Interviewer: An arginine flanked by glutamates stands out on one helix of this largely hydrophobic site. It belongs to our target, a bacterial DNA binding domain protein of the excisionase family.

The target sequence is: MSEVLADDVRLLREALAGPDDAVNVTLTLPRDSAQKVLALLGAERTTGAVVVPAKELFTTTEAANLLGLSRGMLMKHVNAGDLAHVMVGTHHRIPARALAEFERARREKRAEAAAALASFSNEVGLVD

The starting 63-residue minibinder is: ISESLYTKRISFVIQAKNKKGKIEYGKINIYFLKNGKAALEISMDKVNEPDRKLLEAILDVIQ

The two are predicted to dock like this:
């Protein structure tokens, strides 16, 4: 299963190290490696990049998984109007654009909360 | 990559807001090829720091 060629890894590494800000590469991978990348992209929450699958509509379960929420919490946001949806029969479906906008807004709120907490801590003389 | 070469494509849009508030988009495609292998296609016109961290995480997983 170590069939990813050193040349393929080098191509991506060189694109990242290059003088241009652009990256345009295609790598050939074993299926196992591609499955690992798929799992990474579906679960990624830590790099700061907003990763959204490009299919048009998602189930509420899929959307919850992508956003790192329980389905119940996802539905709470849907019902509050925080997350756009469409109906397919009796089922809620979440457009890809709605996921991207919700995630971006959530990251902005987290950044604002962290800044407010830091300012509050400095004001009252706490160190964290 | 040609539709005749793969059985399944899964696409991801990668977005990041630059310092001027403009949203920049990238794309990552994963293809499951008919020959039993896979392909990873990365297309980003501008790689911001979060995008770079994502690409480095991908590198770690495929090594």

How do they meet?

Designer: The binder's first strand pairs with the target strand around Val52, near that arginine, Arg104. Its third strand pairs with target Val23 to Leu29, and its helix covers hydrophobic side chains. All structures and binding effects here are computed estimates that experiments would have to confirm. Each candidate is compared with the baseline, the best design so far.

Interviewer: Would Gln15→Ser with Ser43→Asn tighten or loosen the grip?

Designer: Tighten it, by prediction, so both mutations enter the baseline. On the first strand, Gln15 rests against target Ala100, whereas serine hydrogen-bonds to Glu101 and Arg104. On the third, Asn43 turns a glancing contact into a hydrogen bond with target Asn24. Either could be responsible.

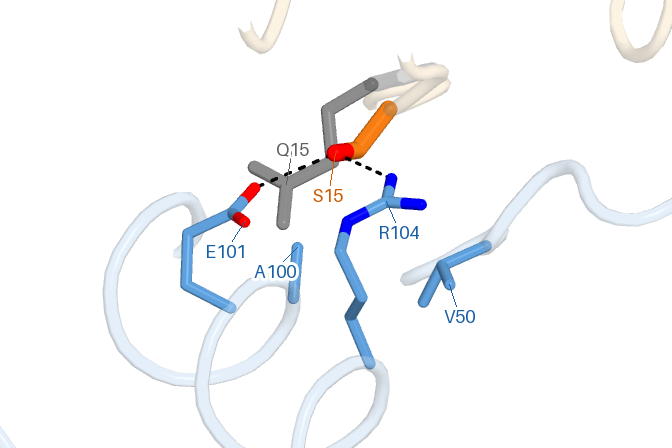
Gln15→Ser near target Val50, Ala100, Glu101 and Arg104, with the old side chain gray, the new orange and target residues blue. Each close-up shows one of several predicted models, with close polar atoms joined by dashes; the description keeps to bonds found in a majority of the models.

Interviewer: Does the Ser15→Arg, Tyr25→Arg variant lose affinity?

Designer: Yes, predicted affinity falls. Arg15 lies against target Val50 and gives up the serine's bonds to Glu101 and Arg104. On the second strand, Tyr25 touches target Arg97 and bonds to Glu101, but its replacement finds no steady partner.

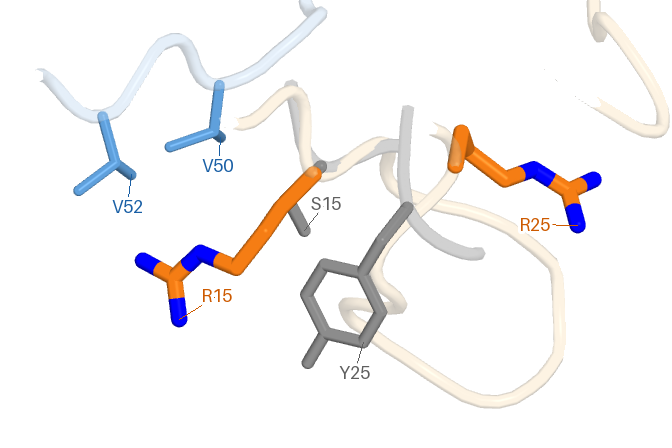
Ser15→Arg and Tyr25→Arg with target Val50 and Val52, the old binder overlaid on the new pose.

Interviewer: Does binding survive Pro50→Met intact?

Designer: No, it weakens in the model. This proline in the binder's helix sits against target Gly48 and Ala49, and methionine shifts to Thr47 and Gly48. Proline's rigidity may suit the start of the helix.

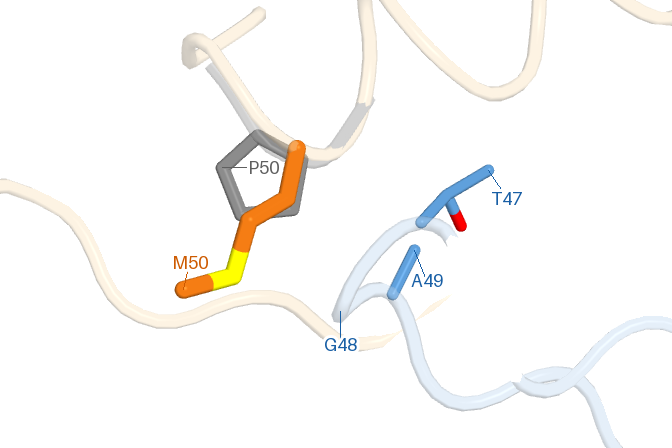
Pro50→Met beside target Thr47, Gly48 and Ala49.

Interviewer: In what direction, if any, would Leu40→Met with Asn43→Asp move binding?

Designer: Downward, as computed. Met40 keeps leucine's third-strand contacts with target Leu27 and Leu29, while Asp43 loses the bond to Asn24. That loss is a plausible cause, though neither mutation is isolated.

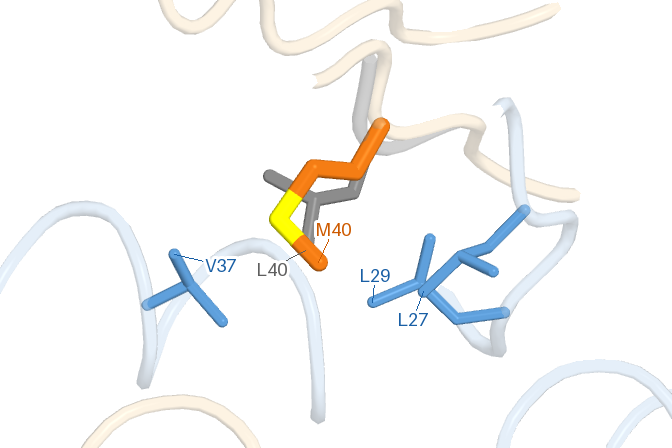
Leu40→Met among target Leu27, Leu29 and Val37.

Interviewer: I'm worried Lys17→Asp might wreck binding. Should I be?

Designer: Yes, binding is predicted to worsen. Lys17, on the first strand, lies along target Arg104 and forms a salt bridge with Glu108. Aspartate, short and negative, makes neither contact.

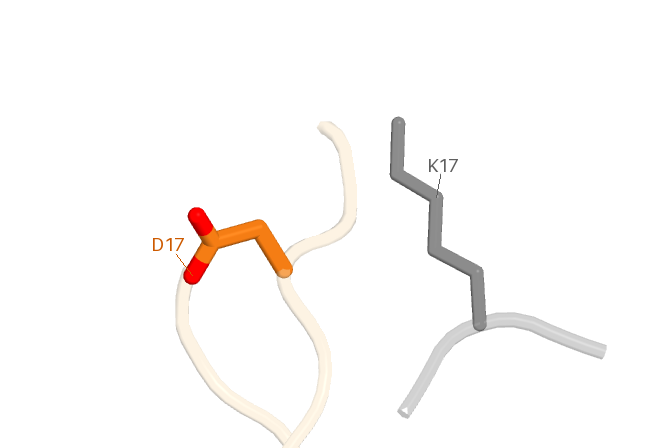
Lys17→Asp, the old binder overlaid on the new pose, with no target residue close enough to draw.

Interviewer: What is the expected outcome of Ser11→Arg?

Designer: Likely impaired relative to the baseline. Arginine keeps the backbone bond to target Ala54 and adds side-chain contact there. Farther along the strand, however, binder Ser15 loses target Glu101 and binder Lys17 loses Arg104, suggesting the strand sits less well.

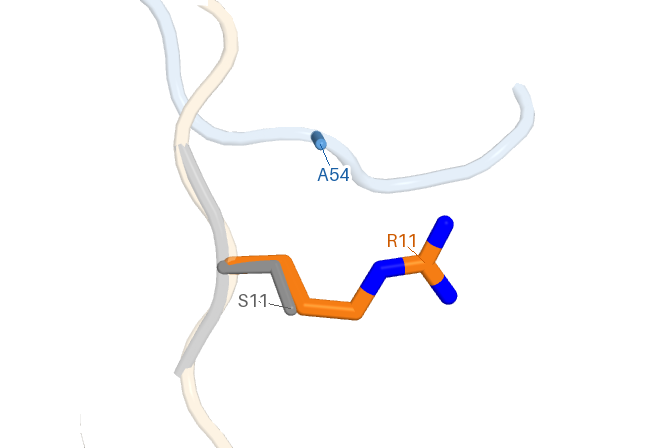
Ser11→Arg beside target Ala54.

Interviewer: Would Arg52→Asn strengthen or relax the hold?

Designer: Relax it, the prediction says. Arg52 reaches from the binder's helix to hydrogen-bond with the backbone of target Leu16. Asparagine, probably too short, only grazes it, and binder Val47 also loses its backbone bond to target Asp21.

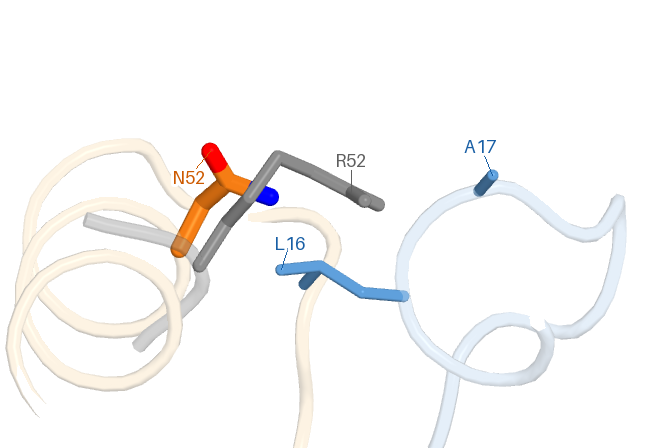
Arg52→Asn near target Leu16 and Ala17.

Interviewer: Does Leu40→Lys cost affinity?

Designer: Yes, the predicted loss is large. With lysine there is no reliable pose, so I can't describe new contacts. Leucine nestles against target Leu27 and Leu29, where burying a charge would presumably be costly.

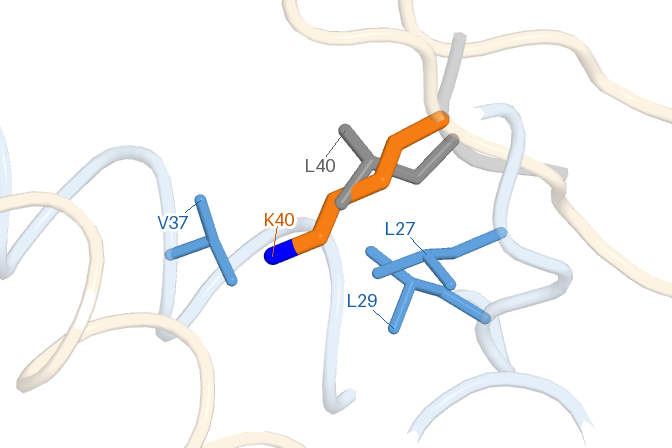
Leu40→Lys with target Leu27, Leu29 and Val37.

Interviewer: Does binding come through Ser11→Ile and Ser15→Trp intact?

Designer: No, modelled binding weakens. Ile11 adds contact with target Ala54, and Trp15 spreads over Val50, Val52 and Ala96. But the bonds at position 15 to target Glu101 and Arg104 go, as does binder Tyr25's hold on Glu101. The added hydrophobic contact apparently doesn't compensate.

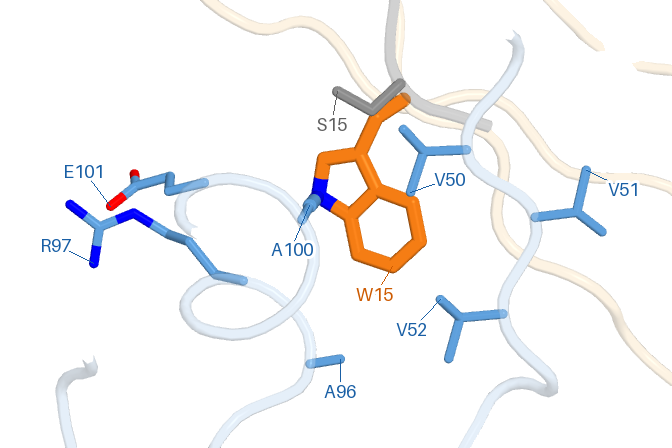
Ser15→Trp near target Val50, Val52, Ala96 and Glu101.

Interviewer: Which way, if any, would Val13→Ile move binding?

Designer: Upward in the prediction, and Ile13 joins the baseline. Both residues pair the first strand with target Val52 and touch Ala54, though isoleucine loses side-chain contact with Val52. Binder Ile62 newly meets target Ser33, but the contacts don't clearly explain the gain.

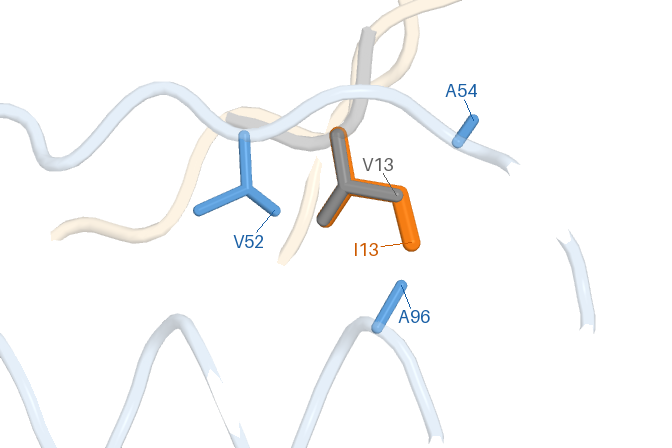
Val13→Ile near target Val52, Ala54 and Ala96.

Interviewer: Should I worry about Leu40→Tyr?

Designer: Yes, binding is predicted to worsen sharply. Tyrosine keeps the contact with target Leu29, adds packing on Leu27, Ser33, Ala34 and Val37, and hydrogen-bonds to Ser33 and Ala34. Despite all that, I infer that this hydrophobic spot is ill suited to a bulky, polar-tipped ring.

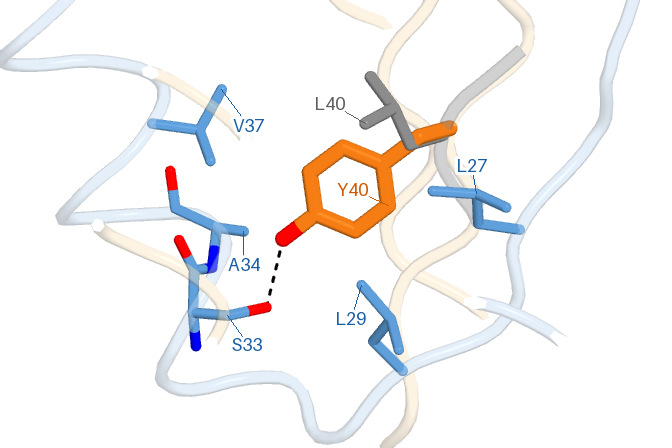
Leu40→Tyr among target Leu27, Leu29, Ser33, Ala34 and Val37.

Interviewer: What should we expect from Ser11→Gly?

Designer: Likely weaker binding than the baseline. The backbone bond to target Ala54 remains, so contacts offer little explanation. Glycine may make the strand too flexible, although larger replacements haven't helped either.

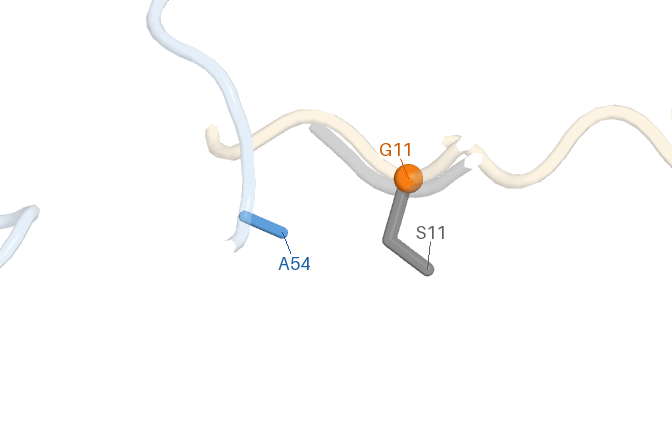
Ser11→Gly beside target Ala54.

Interviewer: Would Asn48→Thr tighten or loosen the grip?

Designer: Neither, likely. Neither side chain at this binder loop position makes steady contact with the target. The baseline keeps asparagine.

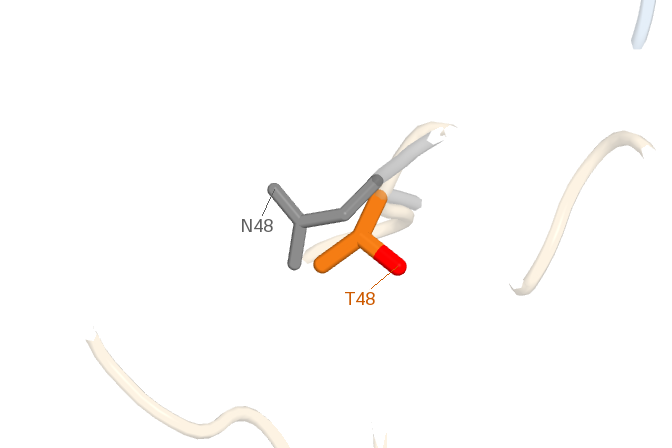
Asn48→Thr, with no target residue close enough to draw.

Interviewer: Does the Arg9→Lys, Ile13→Val candidate lose affinity?

Designer: Yes, computed affinity drops. Position 9, on the first strand, has no steady target partner with either residue. Val13 regains side-chain contact with target Val52, yet it undoes a favorable mutation, making it the likelier cause.

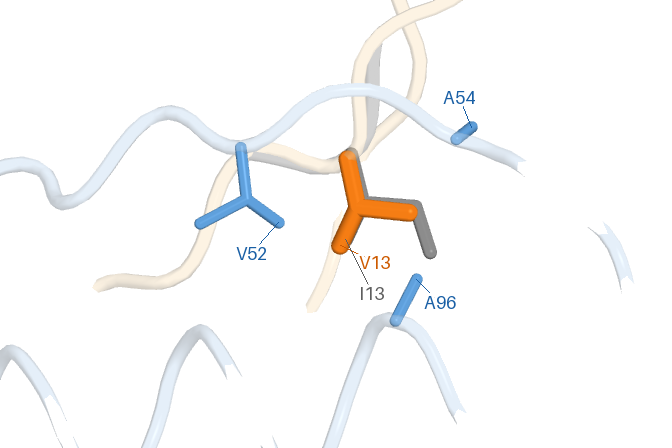
Ile13→Val near target Val52, Ala54 and Ala96.

Interviewer: Does binding survive Ile10→Met with Ser15→Trp?

Designer: It is predicted to weaken greatly. Met10 touches target Leu38 just as isoleucine does. Trp15 covers target Val50, Val52 and Ala100, again sacrificing the bonds to Glu101 and Arg104. I can't divide the effect between them.

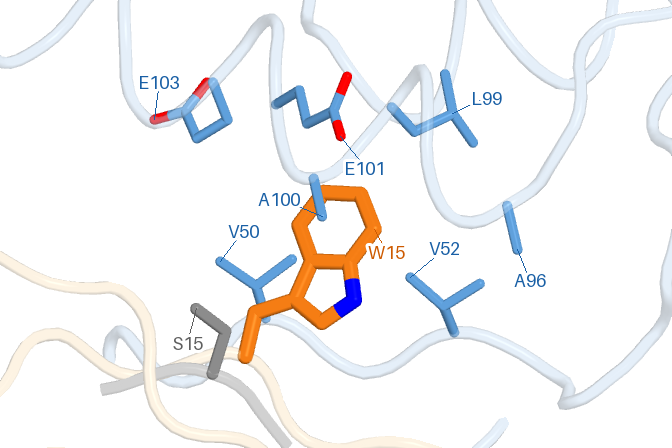
Ser15→Trp near target Val50, Val52, Ala100 and Glu101.

Interviewer: Where would Ser15→Gln alone move binding?

Designer: Far downward, in the model. Glutamine leans on target Ala100 and Glu101 without the serine's hydrogen bonds, and binder Ile23 and Tyr25 lose packing against Glu101. This isolates serine's value. Since every larger residue tried loses those bonds, its small hydroxyl side chain probably fits best.

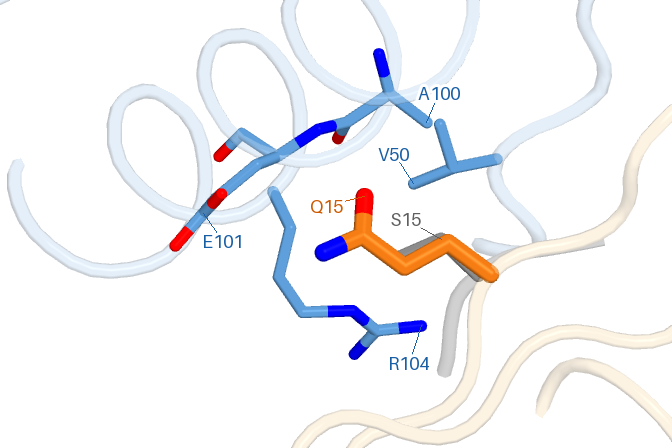
Ser15→Gln near target Val50, Ala100, Glu101 and Arg104.

Interviewer: Might Ile13→Val with Asp45→Pro wreck binding?

Designer: Yes, a large decline is predicted. Val13 keeps isoleucine's contacts with target Val52 and Ala54. In the binder's loop, Asp45 brushes target Asp21 and Ala22, and proline brushes only Ala22. Such small changes don't explain it, though proline might strain the loop on top of valine's cost.

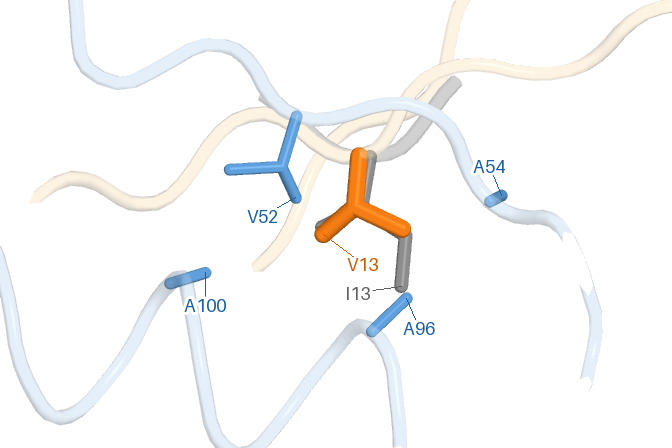
Ile13→Val near target Val52, Ala54, Ala96 and Ala100.

Interviewer: What is the forecast for Ala38→Arg?

Designer: Likely impaired binding. The third strand keeps its backbone bond to target Leu29, but the new arginine brings positive charge close to target Arg31. Binder Phe32 and Leu33 both lose their contacts with Arg31, which suggests crowding as well as repulsion.

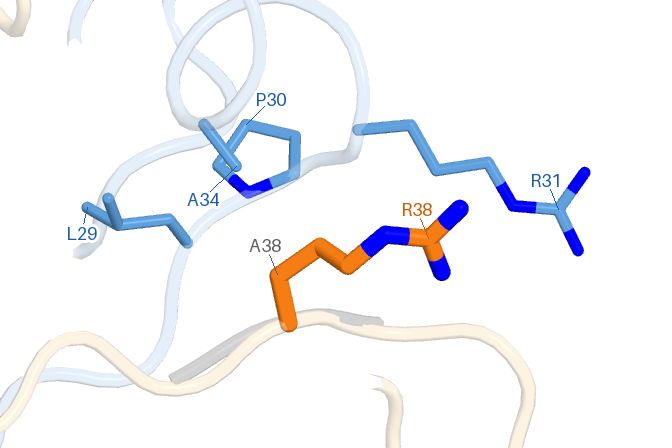
Ala38→Arg near target Leu29, Arg31 and Ala34.

Interviewer: Would Ser11→Gly with Leu40→Tyr tighten or loosen the grip?

Designer: Loosen it greatly, by prediction. Gly11 keeps the backbone bond to target Ala54, and Tyr40 again reaches beyond Leu29 to bond with Ser33 and Ala34. Each is unfavorable alone, and combining them rescues nothing.

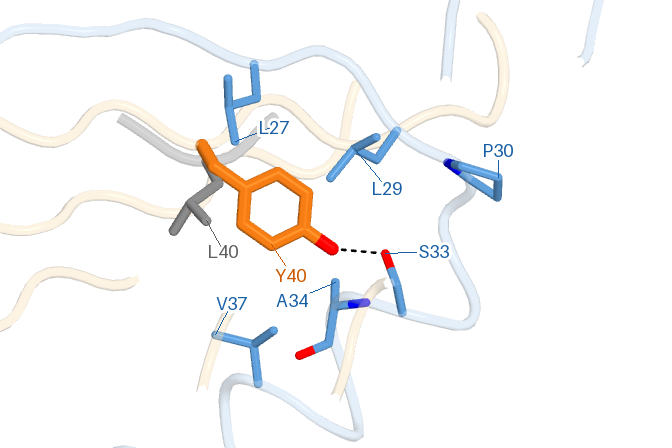
Leu40→Tyr among target Leu27, Leu29, Ser33, Ala34 and Val37.

Interviewer: Which design comes out best overall?

Designer: The one carrying Val13→Ile, Gln15→Ser and Ser43→Asn. It is predicted to bind far better than the start, with a confidently modelled interface.

Its sequence is: ISESLYTKRISFIISAKNKKGKIEYGKINIYFLKNGKAALEINMDKVNEPDRKLLEAILDVIQ

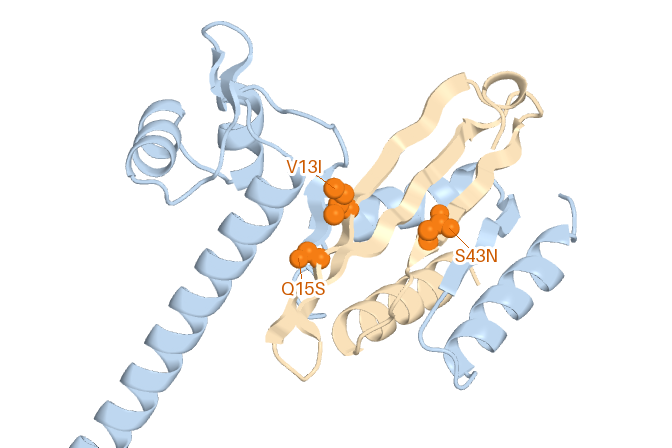
The final complex, target pale blue and binder pale orange, with side chains that differ from the start as orange spheres.

Interviewer: So what does this target want from a binder?

Designer: The predictions favor two paired strands, binder positions 11 to 15 along target Val50 to Ala54, and 38 to 44 along target Val23 to Leu29. Hydrophobic binder residues, including Phe12, Ile30, Phe32, Leu54 and Ile58, cover the target helix bearing Val37, Leu38 and Leu41. Leucine is favored at binder position 40, isoleucine at 13 and proline at 50.

Around that core, they favor well-placed polar groups on the binder: a small serine at 15 for target Glu101 and Arg104, lysine at 17 for Glu108, and a long arginine at 52 for the backbone of Leu16. Binder Tyr25 and Asn43 look useful too, though neither is isolated, and serine remains the preferred choice at 11.

They disfavor bulk at binder position 15, lysine or tyrosine at 40, aspartate at 17, and arginine at 38 beside target Arg31. Extra contacts alone are no promise of better predicted binding.